# Mutating a nanobody against a beta-galactosidase domain protein

A tryptophan on a beta strand, with a second just two residues along, marks this site on a beta-galactosidase C-terminal domain-containing protein from Planctomycetota. All structures and binding outcomes here are computed, not measured.

Target sequence: MIEEGTWAWLEIGESDLFAGPLPESVACSAFANRELYLVLANYGQAPASVETSGKYVPVAEPSAAGATRWDLEARSLRILRRCDV

Starting nanobody: QVQLVESGGGLVQAGGSLKVSCAASGRPLSNYVTAWFRQAPGKEREFVSGITSKGRTKYADSVKGRFTISRDNTKNTVSLQMDSLKPEDTAVYYCAAALIVPGGLFRESYMAYWGQGTQVTVSS

Here is the predicted structure of the unmutated complex.
Amino acid sequence: MIEEGTWAWLEIGESDLFAGPLPESVACSAFANRELYLVLANYGQAPASVETSGKYVPVAEPSAAGATRWDLEARSLRILRRCDV
Amino acid sequence: QVQLVESGGGLVQAGGSLKVSCAASGRPLSNYVTAWFRQAPGKEREFVSGITSKGRTKYADSVKGRFTISRDNTKNTVSLQMDSLKPEDTAVYYCAAALIVPGGLFRESYMAYWGQGTQVTVSS
């Protein structure tokens, strides 16, 4: 859940959040203050994979083990929360 | 969730050097963007230097070539080495941290955690 007063940035160009460039069809939006949430959207017709620099969990599975690799189906999105901060 | 405490401020003559440090507890600073801001009497607080989680550094034009920011992950500290100090560098120096700085812009409003500040005074 994003609290009021959280800073939100659509389709950010900053690459510190990722191990390398995002696939061309993938956009990231970030929502931050004391927590960091990423929305990873794959606008393409093929699956794509993303490697994050830190560990995240899906917001829908808050008890999951943190991961750095995220598979995105074609024309899908995932919402992640940073879990190693 | 992270607490920041600055240290190392003091009085120094112009042309001298001083190192200020920011110690963090609660969370590793390597997961944060960390920045130094300063506020001189009667002036607005301004960006001095920052270091990203990947270690990229940025400096205000007024301090480039004289100040060096560094991070020590073992001590969980970020430090600012200040050389060739001028009376204009007199200010309270604040350590601040954020999870992200969009566009690489170290804006004051992006910072989520702040220290209480340490005074640096440069006499002529």

Numbering is sequential along each chain, and residues belong to the nanobody unless assigned to the target. Each variant is made from, and compared with, the parent: the best design so far.

## 1. N31L

N31L, in CDR1, leaves predicted affinity about the same. Leucine still rests against target V85 but loses asparagine's hydrogen bond to the target D84 backbone. Elsewhere, S53 and K54 gain hydrogen bonds to target D16, while R56 loses its salt bridge there and CDR3 loses contacts with target W7 and W9. These changes may offset each other, and the parent stays.

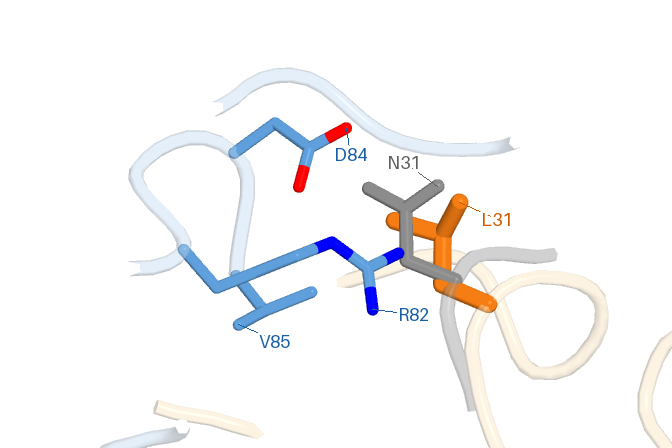
N31L near target R82, D84 and V85, with the old side chain gray, the new one orange and target residues blue. In every panel, a dashed line is a polar contact in that particular model; a bond that most other predictions lack is treated as absent in the text.

## 2. G103Y

The CDR3 variant G103Y ranks about level with the parent. Glycine only grazes target E14, whereas tyrosine lies against target W9 and hydrogen-bonds to it. The added contact brings no evident benefit, and the mutation is not kept.

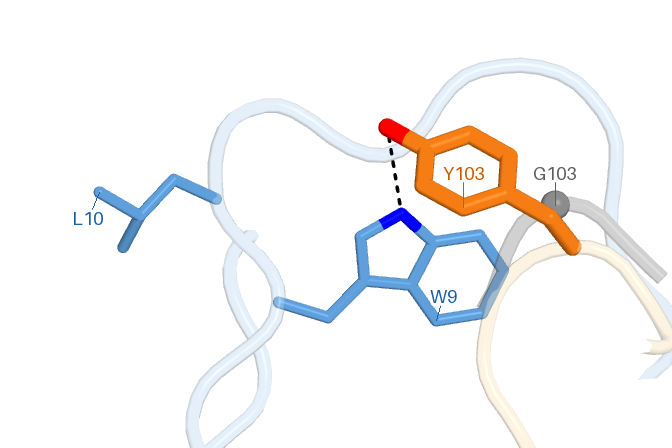
G103Y with target W9 and L10.

## 3. A112G

With A112G, in CDR3, computed binding goes down. Alanine only brushes target N33 and R34, yet the variant cannot be placed reliably on the target. Glycine's extra backbone freedom may unsettle the loop, so alanine stays.

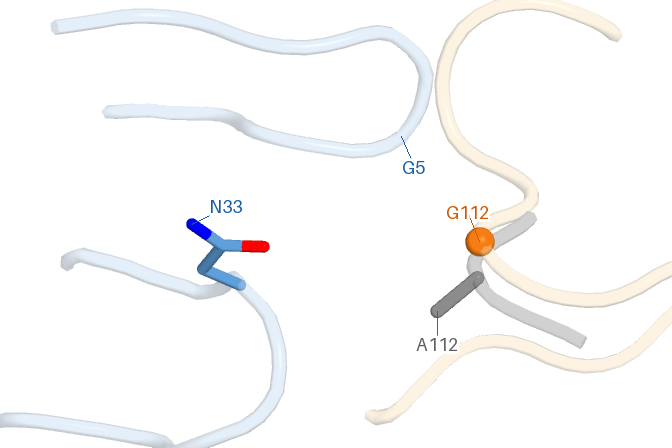
A112G with target G5 and N33.

## 4. L99K+A112S

Predicted affinity is lower for the CDR3 pair L99K+A112S. In the parent, L99 nestles against target E35, L36 and V85, while A112 makes only slight contact. The variant's binding geometry is uncertain. Putting a charge in leucine's place could be costly, but serine may also contribute. Neither is kept.

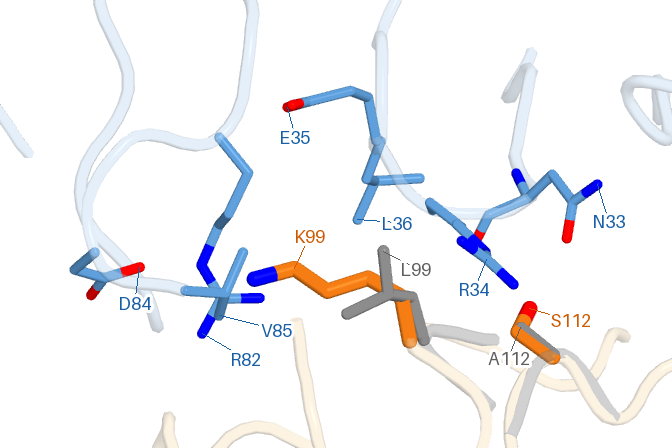
L99K+A112S laid onto the parent's pose, near target R34, E35, L36 and V85.

## 5. S109A

S109A, in CDR3, makes little difference to computed binding. Serine touches target W7 and hydrogen-bonds to it through the backbone, while alanine has no lasting contact. These interactions appear dispensable in this parent, which is retained.

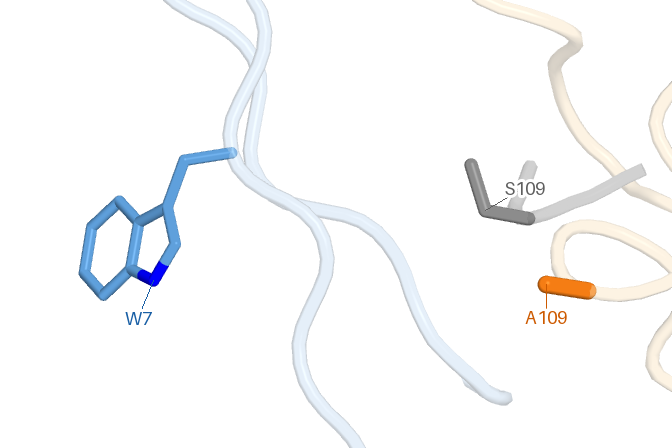
S109A beside target W7.

## 6. Y113W

Y113W, at the end of CDR3, is predicted to boost binding. Both aromatic side chains lie against target R34, so the partner is unchanged. The larger indole may offer the arginine more surface or a better cation–π interaction. This variant becomes the parent.

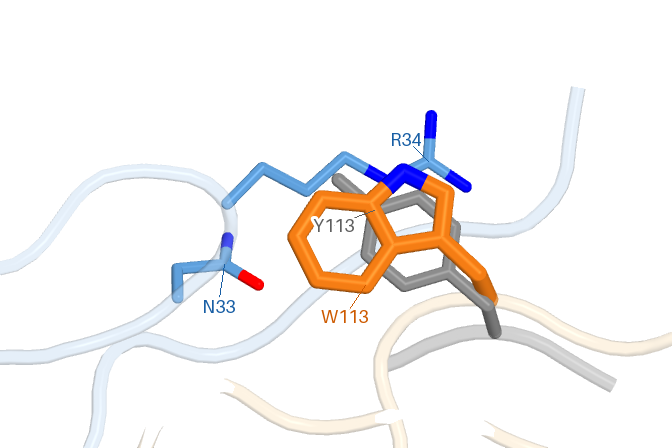
Y113W with target N33 and R34.

## 7. S109A

On the parent carrying W113, S109A again ranks about the same. The backbone hydrogen bond and packing with target W7 disappear as before, supporting the idea that they contribute little. Serine remains.

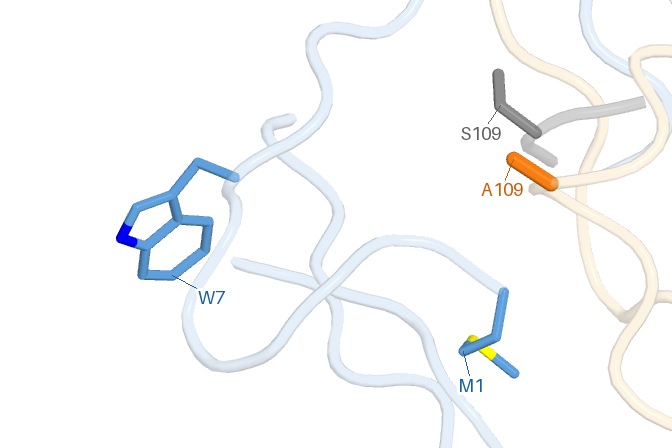
S109A with target M1 and W7.

## 8. L99W

Computed binding goes up with L99W. Tryptophan keeps leucine's contacts with target E35 and L36, trades target V85 for A32 and R82, and hydrogen-bonds to the target R34 backbone. A broad ring with an NH donor seems well suited to this mix of nonpolar surface and accessible backbone.

The neighbours adjust too. N31 gains a hydrogen bond to target R82, and I100 and P102 reach target T6, while Y32, P102 and Y110 leave target V85, W9 and W7, respectively. W99 is carried forward.

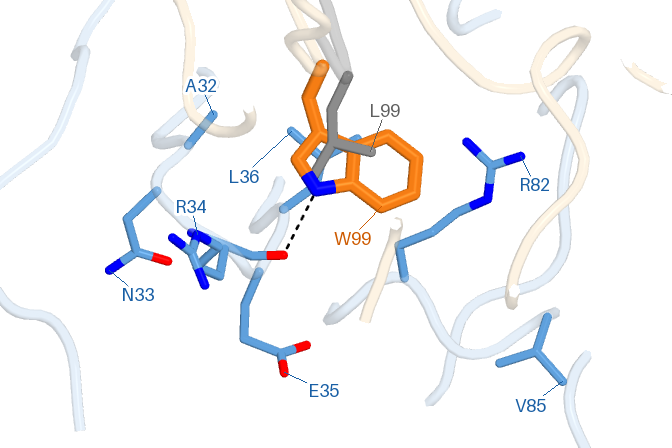
L99W among target A32, R34, E35, L36 and R82.

## 9. S53T

Predicted affinity holds steady with S53T, in CDR2. Threonine preserves serine's hydroxyl group and its hydrogen bond to target D16. N31 loses its bond to target R82 with no apparent net cost. The parent is unchanged.

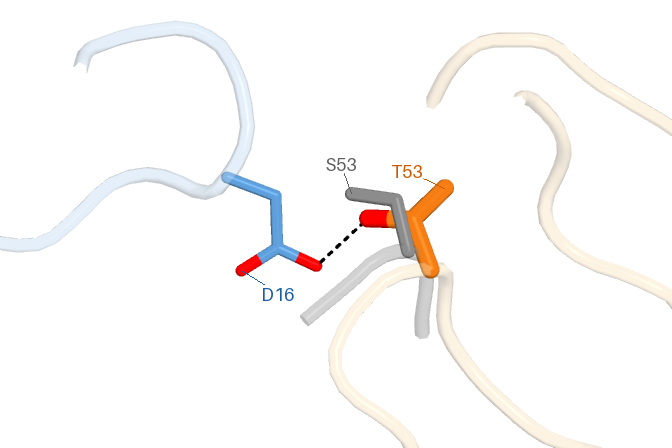
S53T beside target D16.

## 10. N31L+Y110E

N31L+Y110E ranks lower and is dropped. Leucine cannot make asparagine's hydrogen bond to target R82, while glutamate in CDR3 keeps tyrosine's contact with target T6. R27 also parts from target V85, and I100 from target T6. N31L was neutral earlier, but in a parent with different contacts, so the loss cannot be assigned to either mutation.

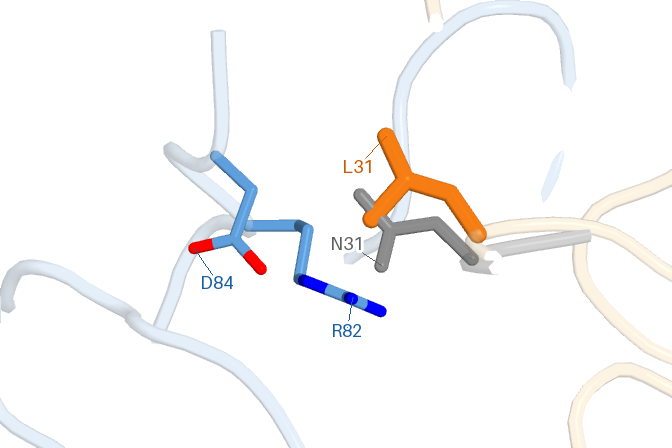
N31L with target R82 and D84.

## 11. S53T+W99R

S53T+W99R is predicted to diminish binding sharply. T53 still hydrogen-bonds to target D16. R99 touches target L36 and bonds to the target D84 backbone, but gives up tryptophan's other contacts and brings positive charge close to target R82. Since S53T alone is neutral in this parent, W99R is the likely cause, plausibly through repulsion and lost packing. The parent stands.

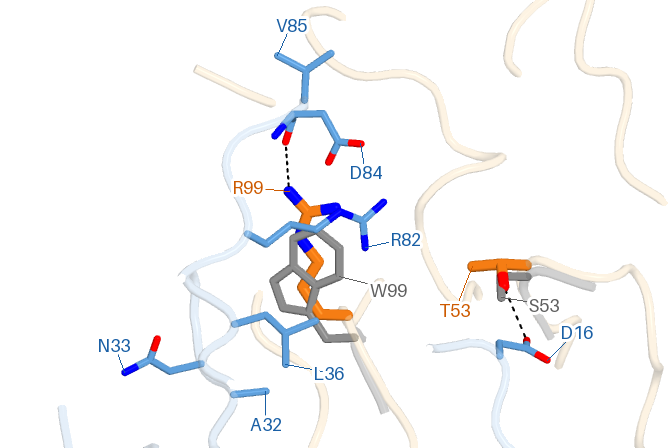
S53T+W99R with target D16, L36, R82 and D84.

## 12. S53Y

Computed binding goes down with S53Y. Tyrosine leans on target D16 and L17, but hydrogen-bonds to the aspartate through its backbone rather than its side chain. R27 also loses contact with target V85. As threonine is tolerated, the position seems to prefer a small hydroxyl-bearing residue, and serine stays.

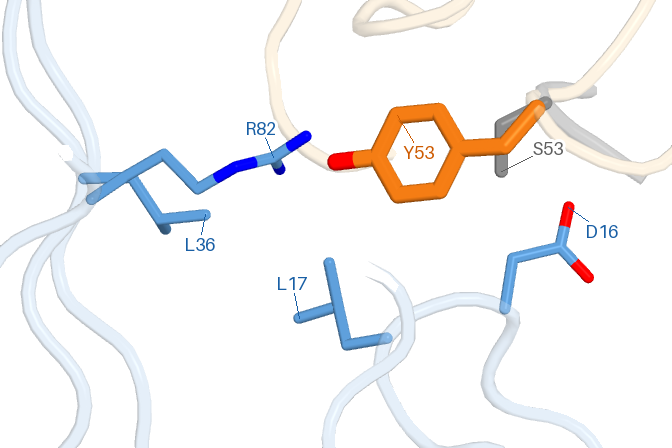
S53Y with target D16, L17, L36 and R82.

## 13. S53T+I100A

Predicted affinity is higher for S53T+I100A. T53 keeps the hydrogen bond to target D16, and the nanobody shifts on the target. Where I100 met target T6, L17 and A32, alanine meets target W7, W9 and L17. P102 moves from target T6 onto both tryptophans, and Y110 regains target W7. Meanwhile, N31 lets go of target R82, and W99 of target A32.

Because S53T alone changes little, I100A probably drives the gain, its smaller side chain perhaps letting CDR3 settle against the aromatic rings. Both mutations enter the parent.

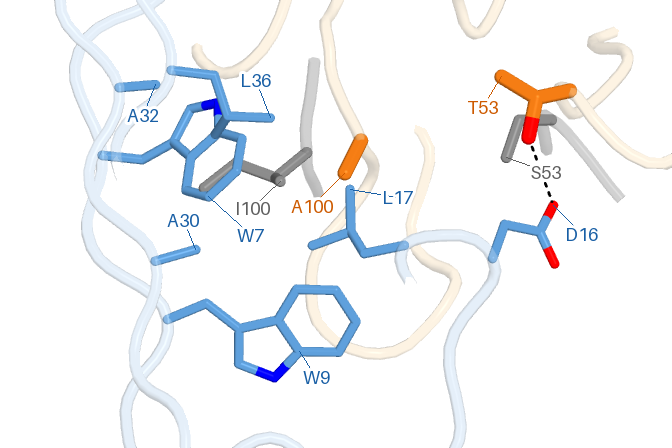
S53T+I100A with target W7, W9, D16 and L17.

## 14. S109G

S109G ranks far lower and is discarded. In the shifted parent, S109 makes a backbone-to-backbone hydrogen bond with target G5, whereas glycine holds no stable contact. Alanine also lost contact in earlier parents, without penalty. The difference may lie in glycine's flexibility, or in a greater reliance on this position in the new arrangement.

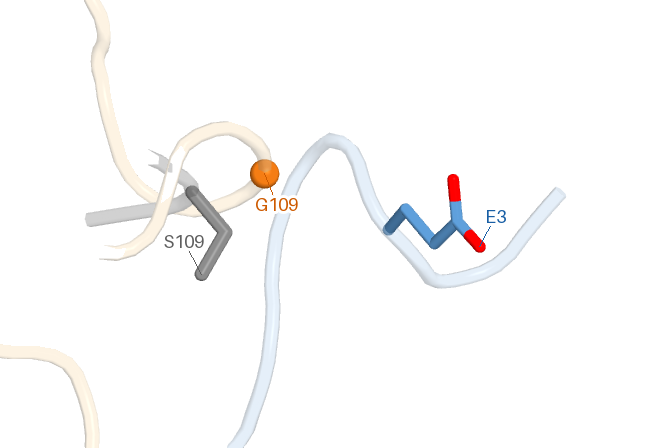
S109G with target E3.

## 15. V101F+Y110V

With V101F+Y110V, computed binding goes down steeply. In the parent, V101 skims target W9 and Y110 rests on target W7; the variant yields no dependable model of the complex. Added bulk at 101, the missing ring at 110, or both could disrupt CDR3. Neither is kept.

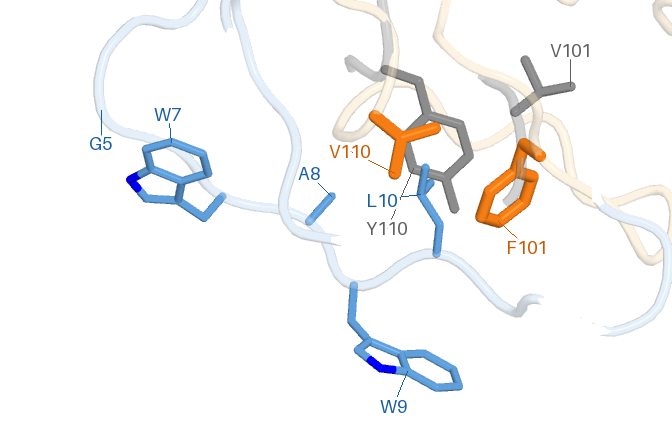
V101F+Y110V with target G5, W7 and W9.

## 16. P28V

P28V, in CDR1, ranks higher and is kept. Proline and valine both make only glancing contact with target V85, so the contacts do not explain the gain.

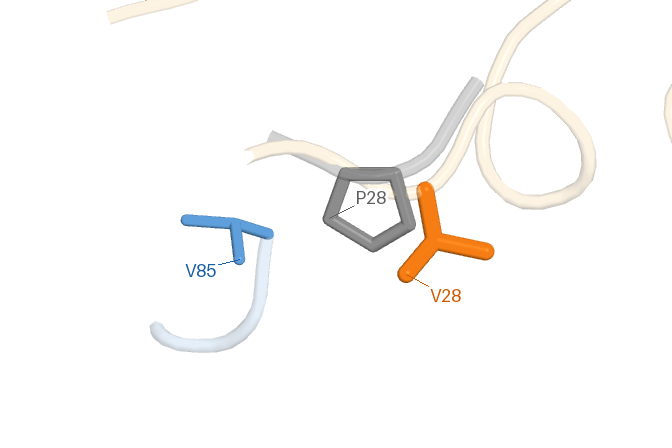
P28V beside target V85.

## What the target wants from a binder

The best design carries P28V+S53T+L99W+I100A+Y113W. Its predicted affinity is far higher than the starting nanobody's, and its interface is modelled with confidence.

Final nanobody: QVQLVESGGGLVQAGGSLKVSCAASGRVLSNYVTAWFRQAPGKEREFVSGITTKGRTKYADSVKGRFTISRDNTKNTVSLQMDSLKPEDTAVYYCAAAWAVPGGLFRESYMAWWGQGTQVTVSS

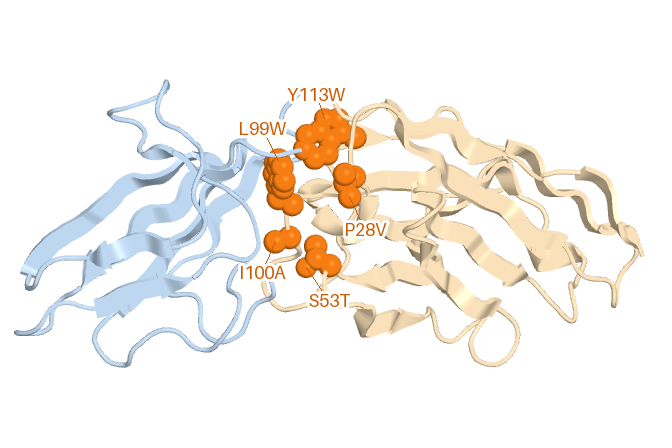
The final complex, with the target pale blue, the nanobody pale orange and side chains that differ from the start as orange spheres.

CDR3 carries most of the modelled interface. The predictions favor tryptophan at 99, against target L36 and R82 and bonded to the target R34 backbone, and another at 113, against target R34. They favor a small residue at 100, where alanine joins P102 and Y110 in covering the target's W7 and W9 patch. The backbones of S109 and M111 pair with target G5.

In CDR2, T52, T53 and K54 gather around target D16, with serine or threonine preferred at 53. In CDR1, R27, N31 and Y32 enclose target V85, and valine outranks proline at 28.

The predictions argue against positive charge at 99, bulky tyrosine at 53, and glycine at 109 or 112. They also suggest keeping Y110, although its replacements are seen only alongside other mutations.